# Designing a nanobody against a folate-pathway kinase

The target is 2-amino-4-hydroxy-6-hydroxymethyldihydropteridine diphosphokinase from Bacillales, an enzyme of folate synthesis. The site is built mostly from loops, with parts of strands and helices, and mixes acidic, basic and nonpolar side chains.

Target sequence: MVQAYLGLGSNIGNRYKQLMQAIDILDHFDGIKVTQVSPIYETAPVGYTEQPQFLNLCVEINTQLTPRELLNCCLETEKQLHRVREVRWGPRTLDVDILLYGDDIIELDQLTIPHPRMTERAFVLIPLNDIASTKIEPHSKQTIGNLVKADDSVKKYKQ

The binder is a nanobody of 121 residues, starting as: QWQLVESGGGLVQAGGSLRLSCTASGFTIRLENMGWYRQTAGNEREWVAFIKSYGSTYYADSVEGRFTISRDNAKNTVYLQMNSLKPEDTAVYYCAAADRSIYGPYEPKYWGQGTPVTVSS

A model of the two together, with the target as the first chain:
């Protein structure tokens, strides 16, 4: 059993429903058990006002899957919930990304763990901090709680 | 410092094929979602194809089945194979890098200078 953390994001259609369906799909894979779900946050686009706002959350899972097998489940979840109707910048997808997989550092051509952008993104760190503040980020050796910074563009979502 | 350079455009007859390339410098595409866009004179750029950093591909309805996007991270290059070209595919084609899609906006943050494609009837 490995404790892992996933990031989920949606900005098209019923964003809340997509996030809840994604968690349900993930929890039903053999070898995945969702153990915590963060609050949902809404993020205003920076520099571009024509895009819809994202809803973002993080989940904690326990898994028996390898990092590659877990990635395949994340990609399958995205595929099941993909929406084709996009107008300007292409399809909006539900995004399911692996943030952390235990304490492992994994660098493969198509898979990088910890997620290479997670420490740069308030919309990742803020929800992650709600469920994993004491978890140590393997590259920096700091806790998520020490890495997180306030960001006025990331606000709790009220349903 | 970052740069995207498209190549492979030109004049081709309807029914023909072209392969566009987009090579990045100043950053690695391995971590980025990449896309192709096109623009005719007087119109907004429109999306053509999109490839996520993990390899999933998506296409606009007007090109699905005819165009294929691919990536070669070792060469820091994204490709657009365009088959069964039609006169309405005539446009300037732009490569773009979107921020990797972990929770962020998908709007491209880096653009190439474009490569013109003309499809004659």
């Amino acid at each position: 059993m490995v404790q892992a953390y996933l990031g989920l994001g949606s900005n098209i259609g019923n964003r809340y429903k997509q996030l809840m369906q994604a968690i349900d799909i993930l929890d039903h894979f053999d070898g995945i058990k969702v153990t915590q779900v963060s609050p949902i946050y809404e993020t205003a686009p920076v520099g571009y006002t024509e895009q819809p706002q994202f809803l973002n959350l993080c989940v904690e899972i326990n898994t028996q899957l390898t990092p590659r097998e877990l990635l395949n489940c994340c990609l399958e979840t995205e595929k099941q919930l993909h929406r084709v109707r996009e107008v300007r910048w292409g399809p909006r997808t539900l995004d399911v990304d692996i943030l952390l997989y235990g304490d492992d550092i994994i660098e493969l051509d198509q898979l990088t763990i910890p997620h290479p952008r997670m420490t740069e993104r308030a919309f990742v760190l803020i929800p992650l901090n709600d469920i994993a503040s004491t978890k140590i980020e393997p590259h920096s050796k700091q806790t998520i709680g020490n890495l997180v910074k306030a960001d006025d563009s990331v606000k709790k979502y009220k349903q | 410092q970052w740069q995207l350079v498209e190549s492979g455009g030109g004049l081709v007859q309807a029914g023909g094929s072209l392969r566009l390339s987009c090579t990045a410098s100043g950053f690695t595409i391995r971590l980025e979602n990449m896309g192709w866009y096109r623009q005719t004179a007087g119109n907004e750029r429109e999306w053509v194809a999109f490839i996520k950093s993990y390899g999933s591909t998506y296409y606009a309805d007007s090109v699905e089945g005819r165009f294929t996007i691919s990536r070669d991270n070792a060469k820091n290059t994204v490709y657009l194979q365009m088959n069964s070209l039609k006169p309405e595919d005539t446009a300037v084609y732009y490569c773009a890098a979107a921020d990797r899609s972990i929770y962020g906006p998908y709007e491209p943050k880096y653009w190439g200078q474009g490569t013109p494609v003309t499809v004659s009837s």

All structures and binding effects here are predictions; none is measured. Each variant is compared with its parent, the best design so far.

## 1. Y54N+P105Y

From what the model says, Y54N+P105Y likely enhances binding. In CDR2, the smaller N54 keeps contact with target L75 but gives up L71 and Q110. In CDR3, P105 only grazes the target, whereas Y105 rests against its Y48 and Q51. Either edit could account for the gain, and both carry forward.

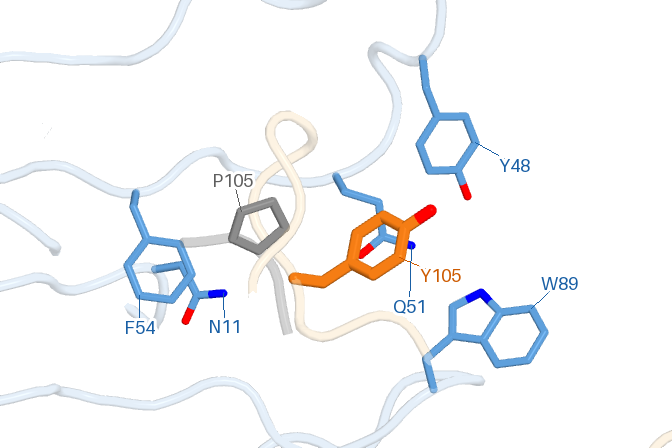
P105Y beside target Y48, Q51 and F54, with the old side chain gray, the new one orange and target residues blue. The close-ups each come from a single predicted structure, whose polar contacts are dashed; a bond that most other predictions lack is treated as absent in the text.

## 2. F50M+S56K

Basically, F50M+S56K pushes predicted binding sharply downward. In the parent's CDR2, F50 lies against target P91 and S56 hydrogen-bonds to target E78. The variant cannot be placed reliably, so its contacts are unknown. Losing the ring or the short hydrogen-bond donor may be responsible. The parent stays.

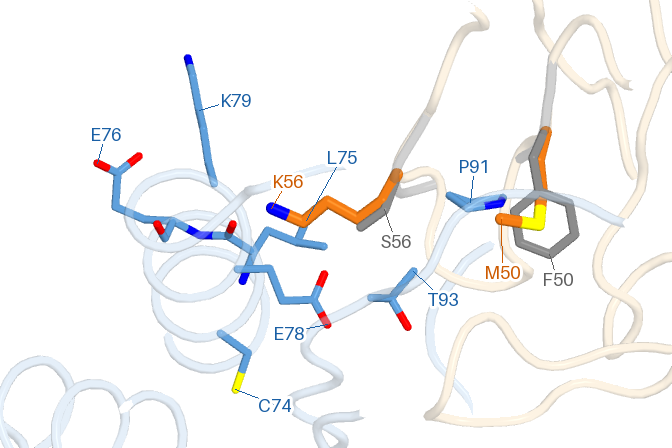
F50M+S56K near target E78, K79 and P91, with the variant laid onto the parent's pose.

## 3. K52R+S53Y+I102D

Here K52R+S53Y+I102D is examined, and predicted binding is enhanced. In CDR2, K52 forms salt bridges with target E78 and D95; arginine's broad charged group also reaches D97. Y53 lies against target H115 and P116, where serine only brushed Q110. CDR3 position 102 makes little contact before or after. The CDR2 edits plausibly explain the gain, though neither is isolated. All three carry forward.

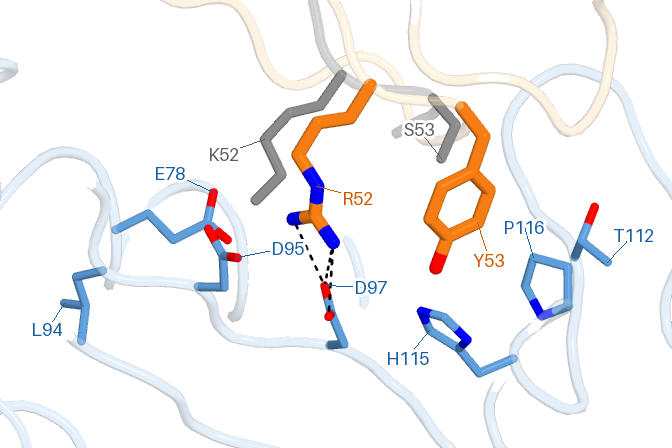
K52R+S53Y with target E78, D95, D97, H115 and P116.

## 4. R30F+L31E+Y58V

The model suggests that R30F+L31E+Y58V greatly diminishes binding. In the parent's CDR1, R30 hydrogen-bonds to target T112, and L31 touches T112 and P116. CDR2's Y58 covers target H82, V84, P91 and T93 and hydrogen-bonds to D95. No dependable pose emerges for the variant, so the loss cannot be traced to one edit. All are dropped.

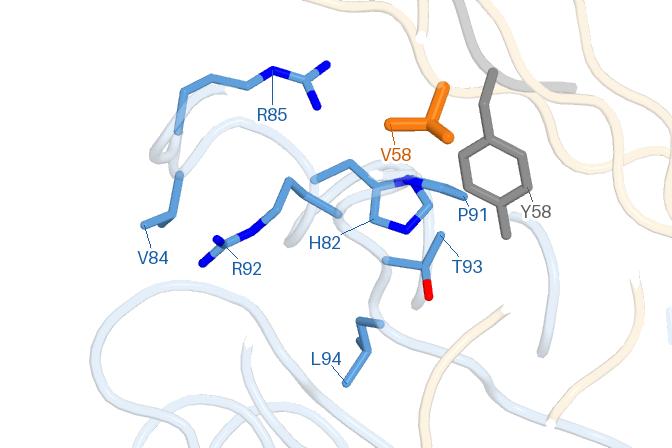
Y58V with target H82, V84, P91 and T93.

## 5. Y53L+D102L

Y53L+D102L pushes computed binding downward. L53 keeps target P116 but loses H115, while L102 nestles among target D97, H115, F123 and V124. The binder shifts, and its framework Y37 loses hold of target W89. The new nonpolar contacts apparently do not repay these losses, and the parent stays.

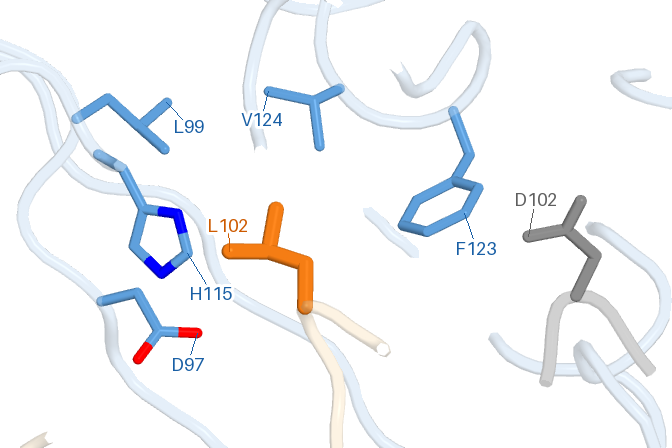
D102L with target D97, H115, F123 and V124, the parent laid onto the new pose.

## 6. Y103G

Here Y103G is examined, and modelled binding is essentially unaffected. In CDR3, Y103 leans on target T43, V46 and S153, whereas glycine only skims the surface. Binder Y58 also trades its hydrogen bond from target D95 to E78. The ring at 103 seems dispensable, but the parent is retained.

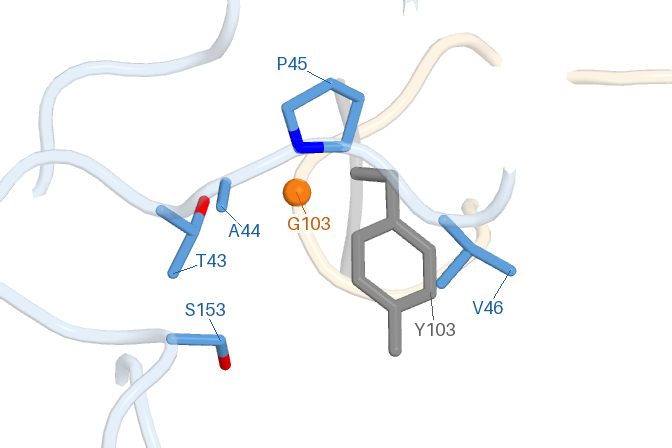
Y103G with target T43, V46 and S153.

## 7. F50W+R52E+Y103T

According to the model, F50W+R52E+Y103T likely diminishes binding. W50 loses phenylalanine's contact with target P91, and T103 hardly reaches the target. E52 puts a negative charge beside target E78, D95 and D97, where arginine made salt bridges. Repulsion is a likely cause, though not an isolated one. The parent stays.

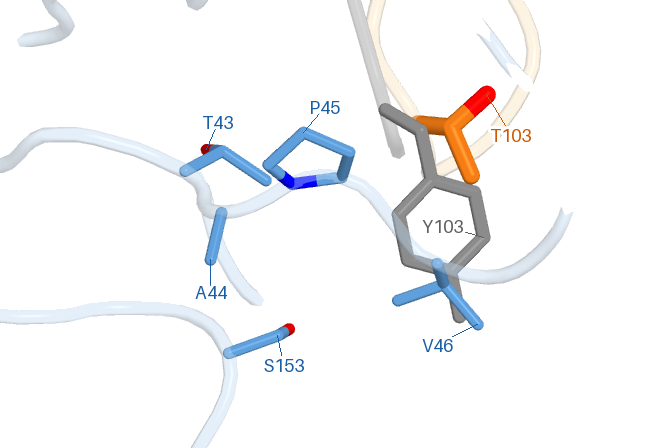
Y103T with target T43, P45 and V46.

## 8. L31Y+Y103G

Basically, L31Y+Y103G pushes predicted binding upward. Y31 preserves leucine's contacts with target T112 and P116, and also touches and hydrogen-bonds to target E107. Because Y103G alone changes little in this same parent, the gain probably comes from tyrosine, which offers a broad ring with a polar tip. Both edits carry forward.

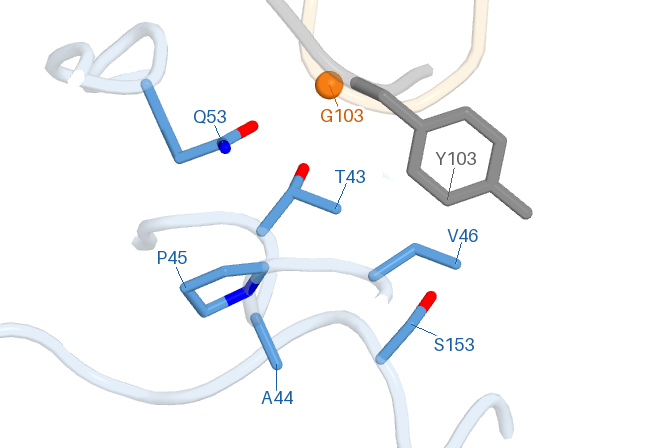
Y103G with target T43, V46, Q53 and S153.

## 9. Y58L

Here Y58L is examined, and computed binding is enhanced. Leucine meets the same target residues as tyrosine: H82, P91 and T93. Framework W47 and W111 actually lose contact with target W89. The contacts do not explain the gain, though leucine may simply fit this patch more comfortably. L58 joins the parent.

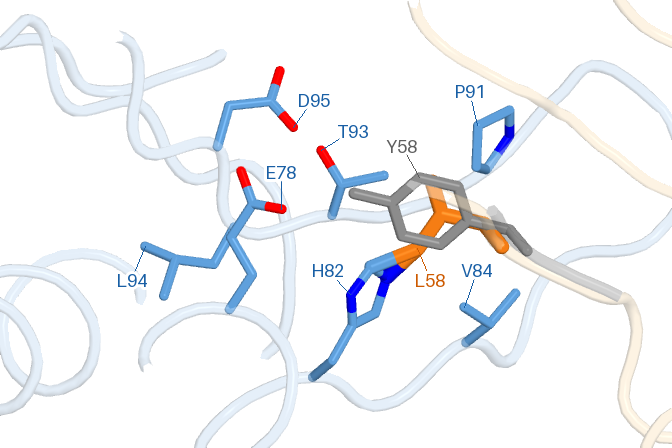
Y58L with target H82, P91 and T93.

## 10. T57V+L58F

From what the model says, T57V+L58F likely diminishes binding. CDR2 position 57 has no stable contact in either form, and F58 touches the same target residues as leucine. New contacts appear elsewhere, including a salt bridge from binder D61 to target R85, so the loss has no evident explanation. Neither edit is kept.

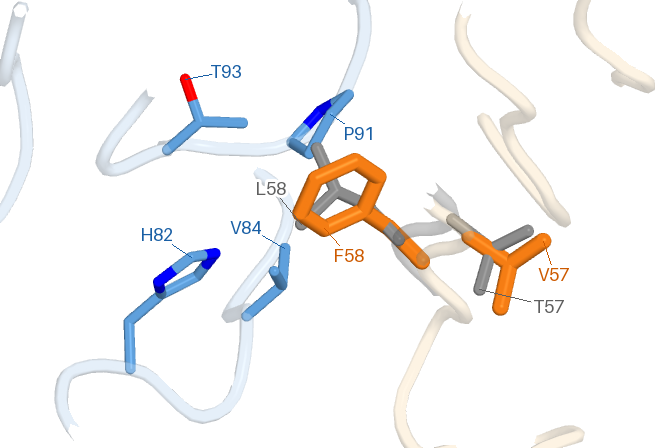
T57V+L58F with target H82, V84, P91 and T93.

## 11. R52Y

R52Y pushes predicted binding steeply downward. Tyrosine offers a hydrogen bond to target D95 in place of arginine's salt bridges with E78, D95 and D97. As a lone edit, it is the clearest evidence that this acidic cluster favors a positive partner. R52 stays.

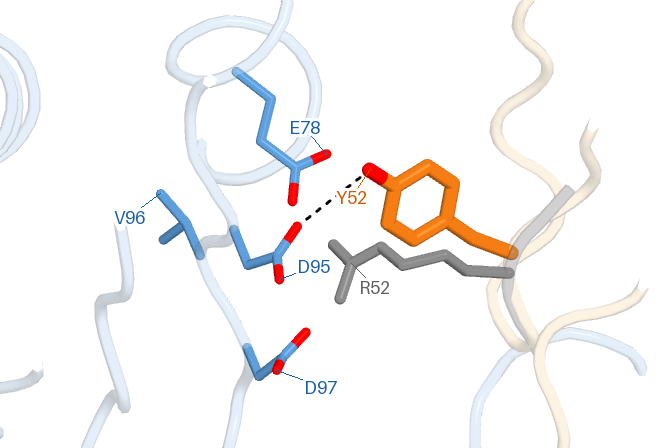
R52Y with target E78, D95 and D97.

## 12. Y31G+R52K

With Y31G+R52K, modelled binding is diminished. G31 loses the hydrogen bond to target E107 and only brushes P116 and R117. K52 maintains the salt bridges but lacks arginine's close fit against target D95. Removing the ring may be the larger cost, although the edits are not separated. The parent stays.

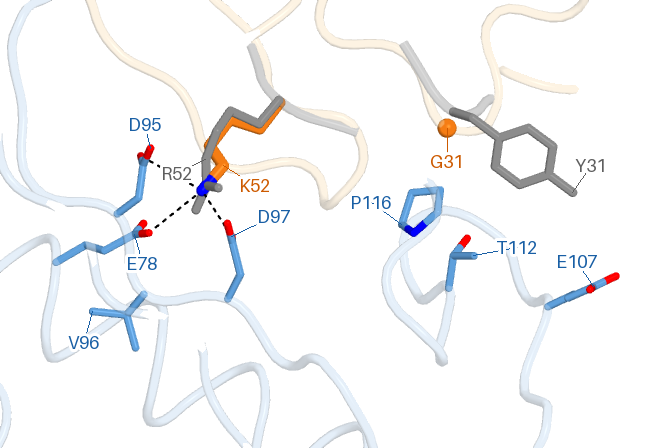
Y31G+R52K with target E78, D95, D97, E107, T112 and P116.

## 13. A98M+Y105P

The model indicates that A98M+Y105P likely enhances binding. In CDR3, the longer M98 reaches target P91, where alanine had no lasting contact. Y105 only grazes the target in this parent, and the restored proline sits against its T49 and Q51. An earlier edit can thus be worth revisiting as its surroundings change. Both carry forward, with their shares of the gain unknown.

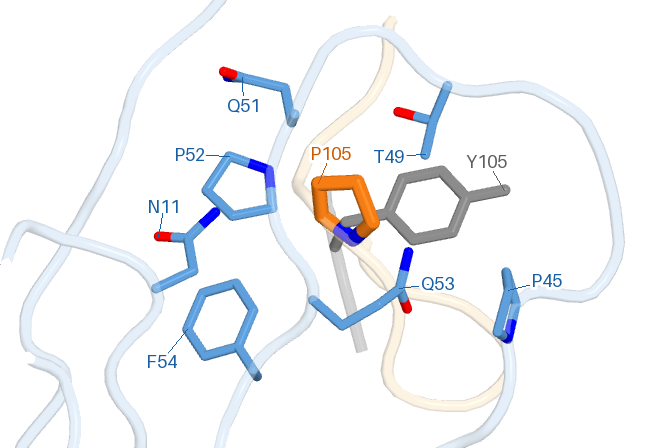
Y105P with target T49, Q51 and F54.

## 14. N54G+L58Y

Basically, N54G+L58Y pushes expected binding downward. Glycine loosens asparagine's contact with target L71. Y58 touches target H82 and T93, where leucine touched H82 and P91. The result agrees with the earlier preference for leucine, but G54 may contribute too. Both edits are dropped.

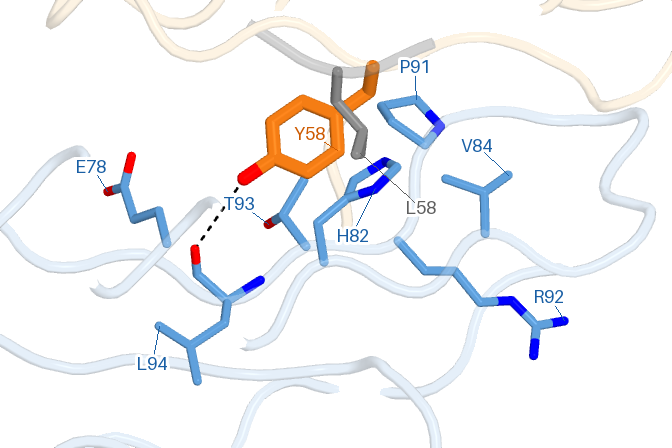
L58Y with target H82, P91 and T93.

## 15. R100P+D102F

Here R100P+D102F is examined, and predicted binding is greatly diminished. In CDR3, R100 lies along target F54 and F123 and hydrogen-bonds to N56. Proline loses all of this and may constrain the loop. F102 meets target G7, L8 and V124 instead of V46, while binder M98 and P105 lose contacts, suggesting a wider disturbance of CDR3. The parent stays.

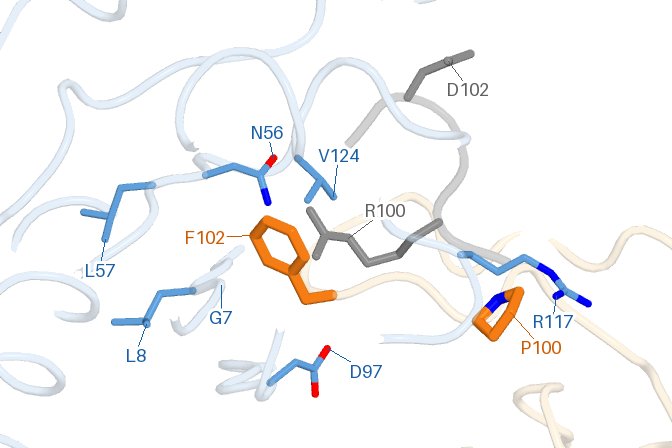
R100P+D102F with target G7, L8, N56 and V124, the parent laid onto the new pose.

## 16. R30K+Y31D+D102F

By the model's account, R30K+Y31D+D102F likely diminishes binding by a wide margin. K30 hydrogen-bonds to target T112 but loses arginine's bonds to target E107 and the L108 backbone. D31 retains only target P116, and its charge may be unwelcome near target E107. F102 gives up target V46 for glancing contacts. Any of these could contribute, and none of the edits is kept.

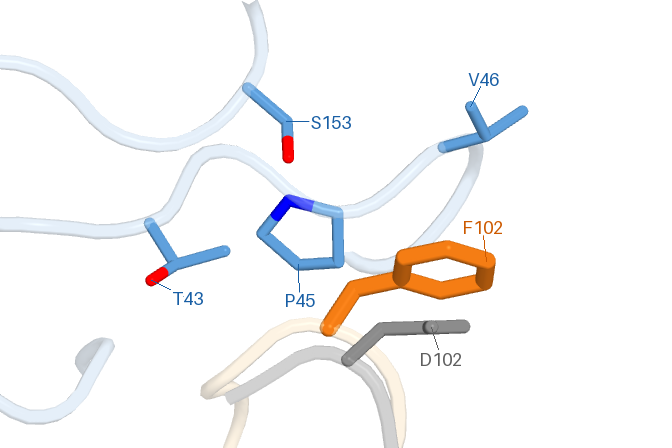
D102F with target T43, V46 and S153.

## The resulting design

The best design is variant 13, predicted to bind far better than the start. Its net edits are L31Y+K52R+S53Y+Y54N+Y58L+A98M+I102D+Y103G.

Final sequence: QWQLVESGGGLVQAGGSLRLSCTASGFTIRYENMGWYRQTAGNEREWVAFIRYNGSTLYADSVEGRFTISRDNAKNTVYLQMNSLKPEDTAVYYCAAMDRSDGGPYEPKYWGQGTPVTVSS

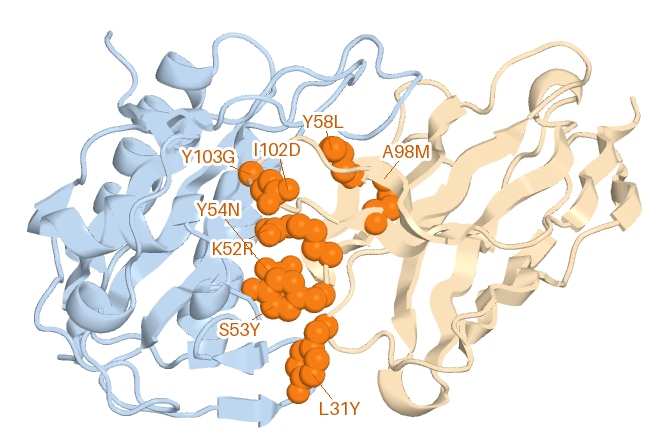
The final complex, with the target pale blue, the binder pale orange and side chains that differ from the start as orange spheres.

## What the predictions favor

Most clearly, the predictions favor a positive side chain at binder position 52, with arginine bridging target E78, D95 and D97. They also favor tyrosines at 31 and 53 around target P116, and leucine over tyrosine at 58. Binder F50, L58 and M98 join framework W47 in a nonpolar group around target P91.

The best design also keeps R30 paired with target E107, S56 bonded to target E78, and R100 against target F54, N56 and F123, though these are only edited in combination. Binder E32 and D99, never edited, pair with target R117 and R121. Position 103 appears to need no side chain.

The predictions argue against a neutral or acidic residue at 52. Variants with glycine or an acid at 31 also fare worse, as do those replacing D102 with leucine or phenylalanine, even when the new side chain adds contacts, although other edits accompany each of these.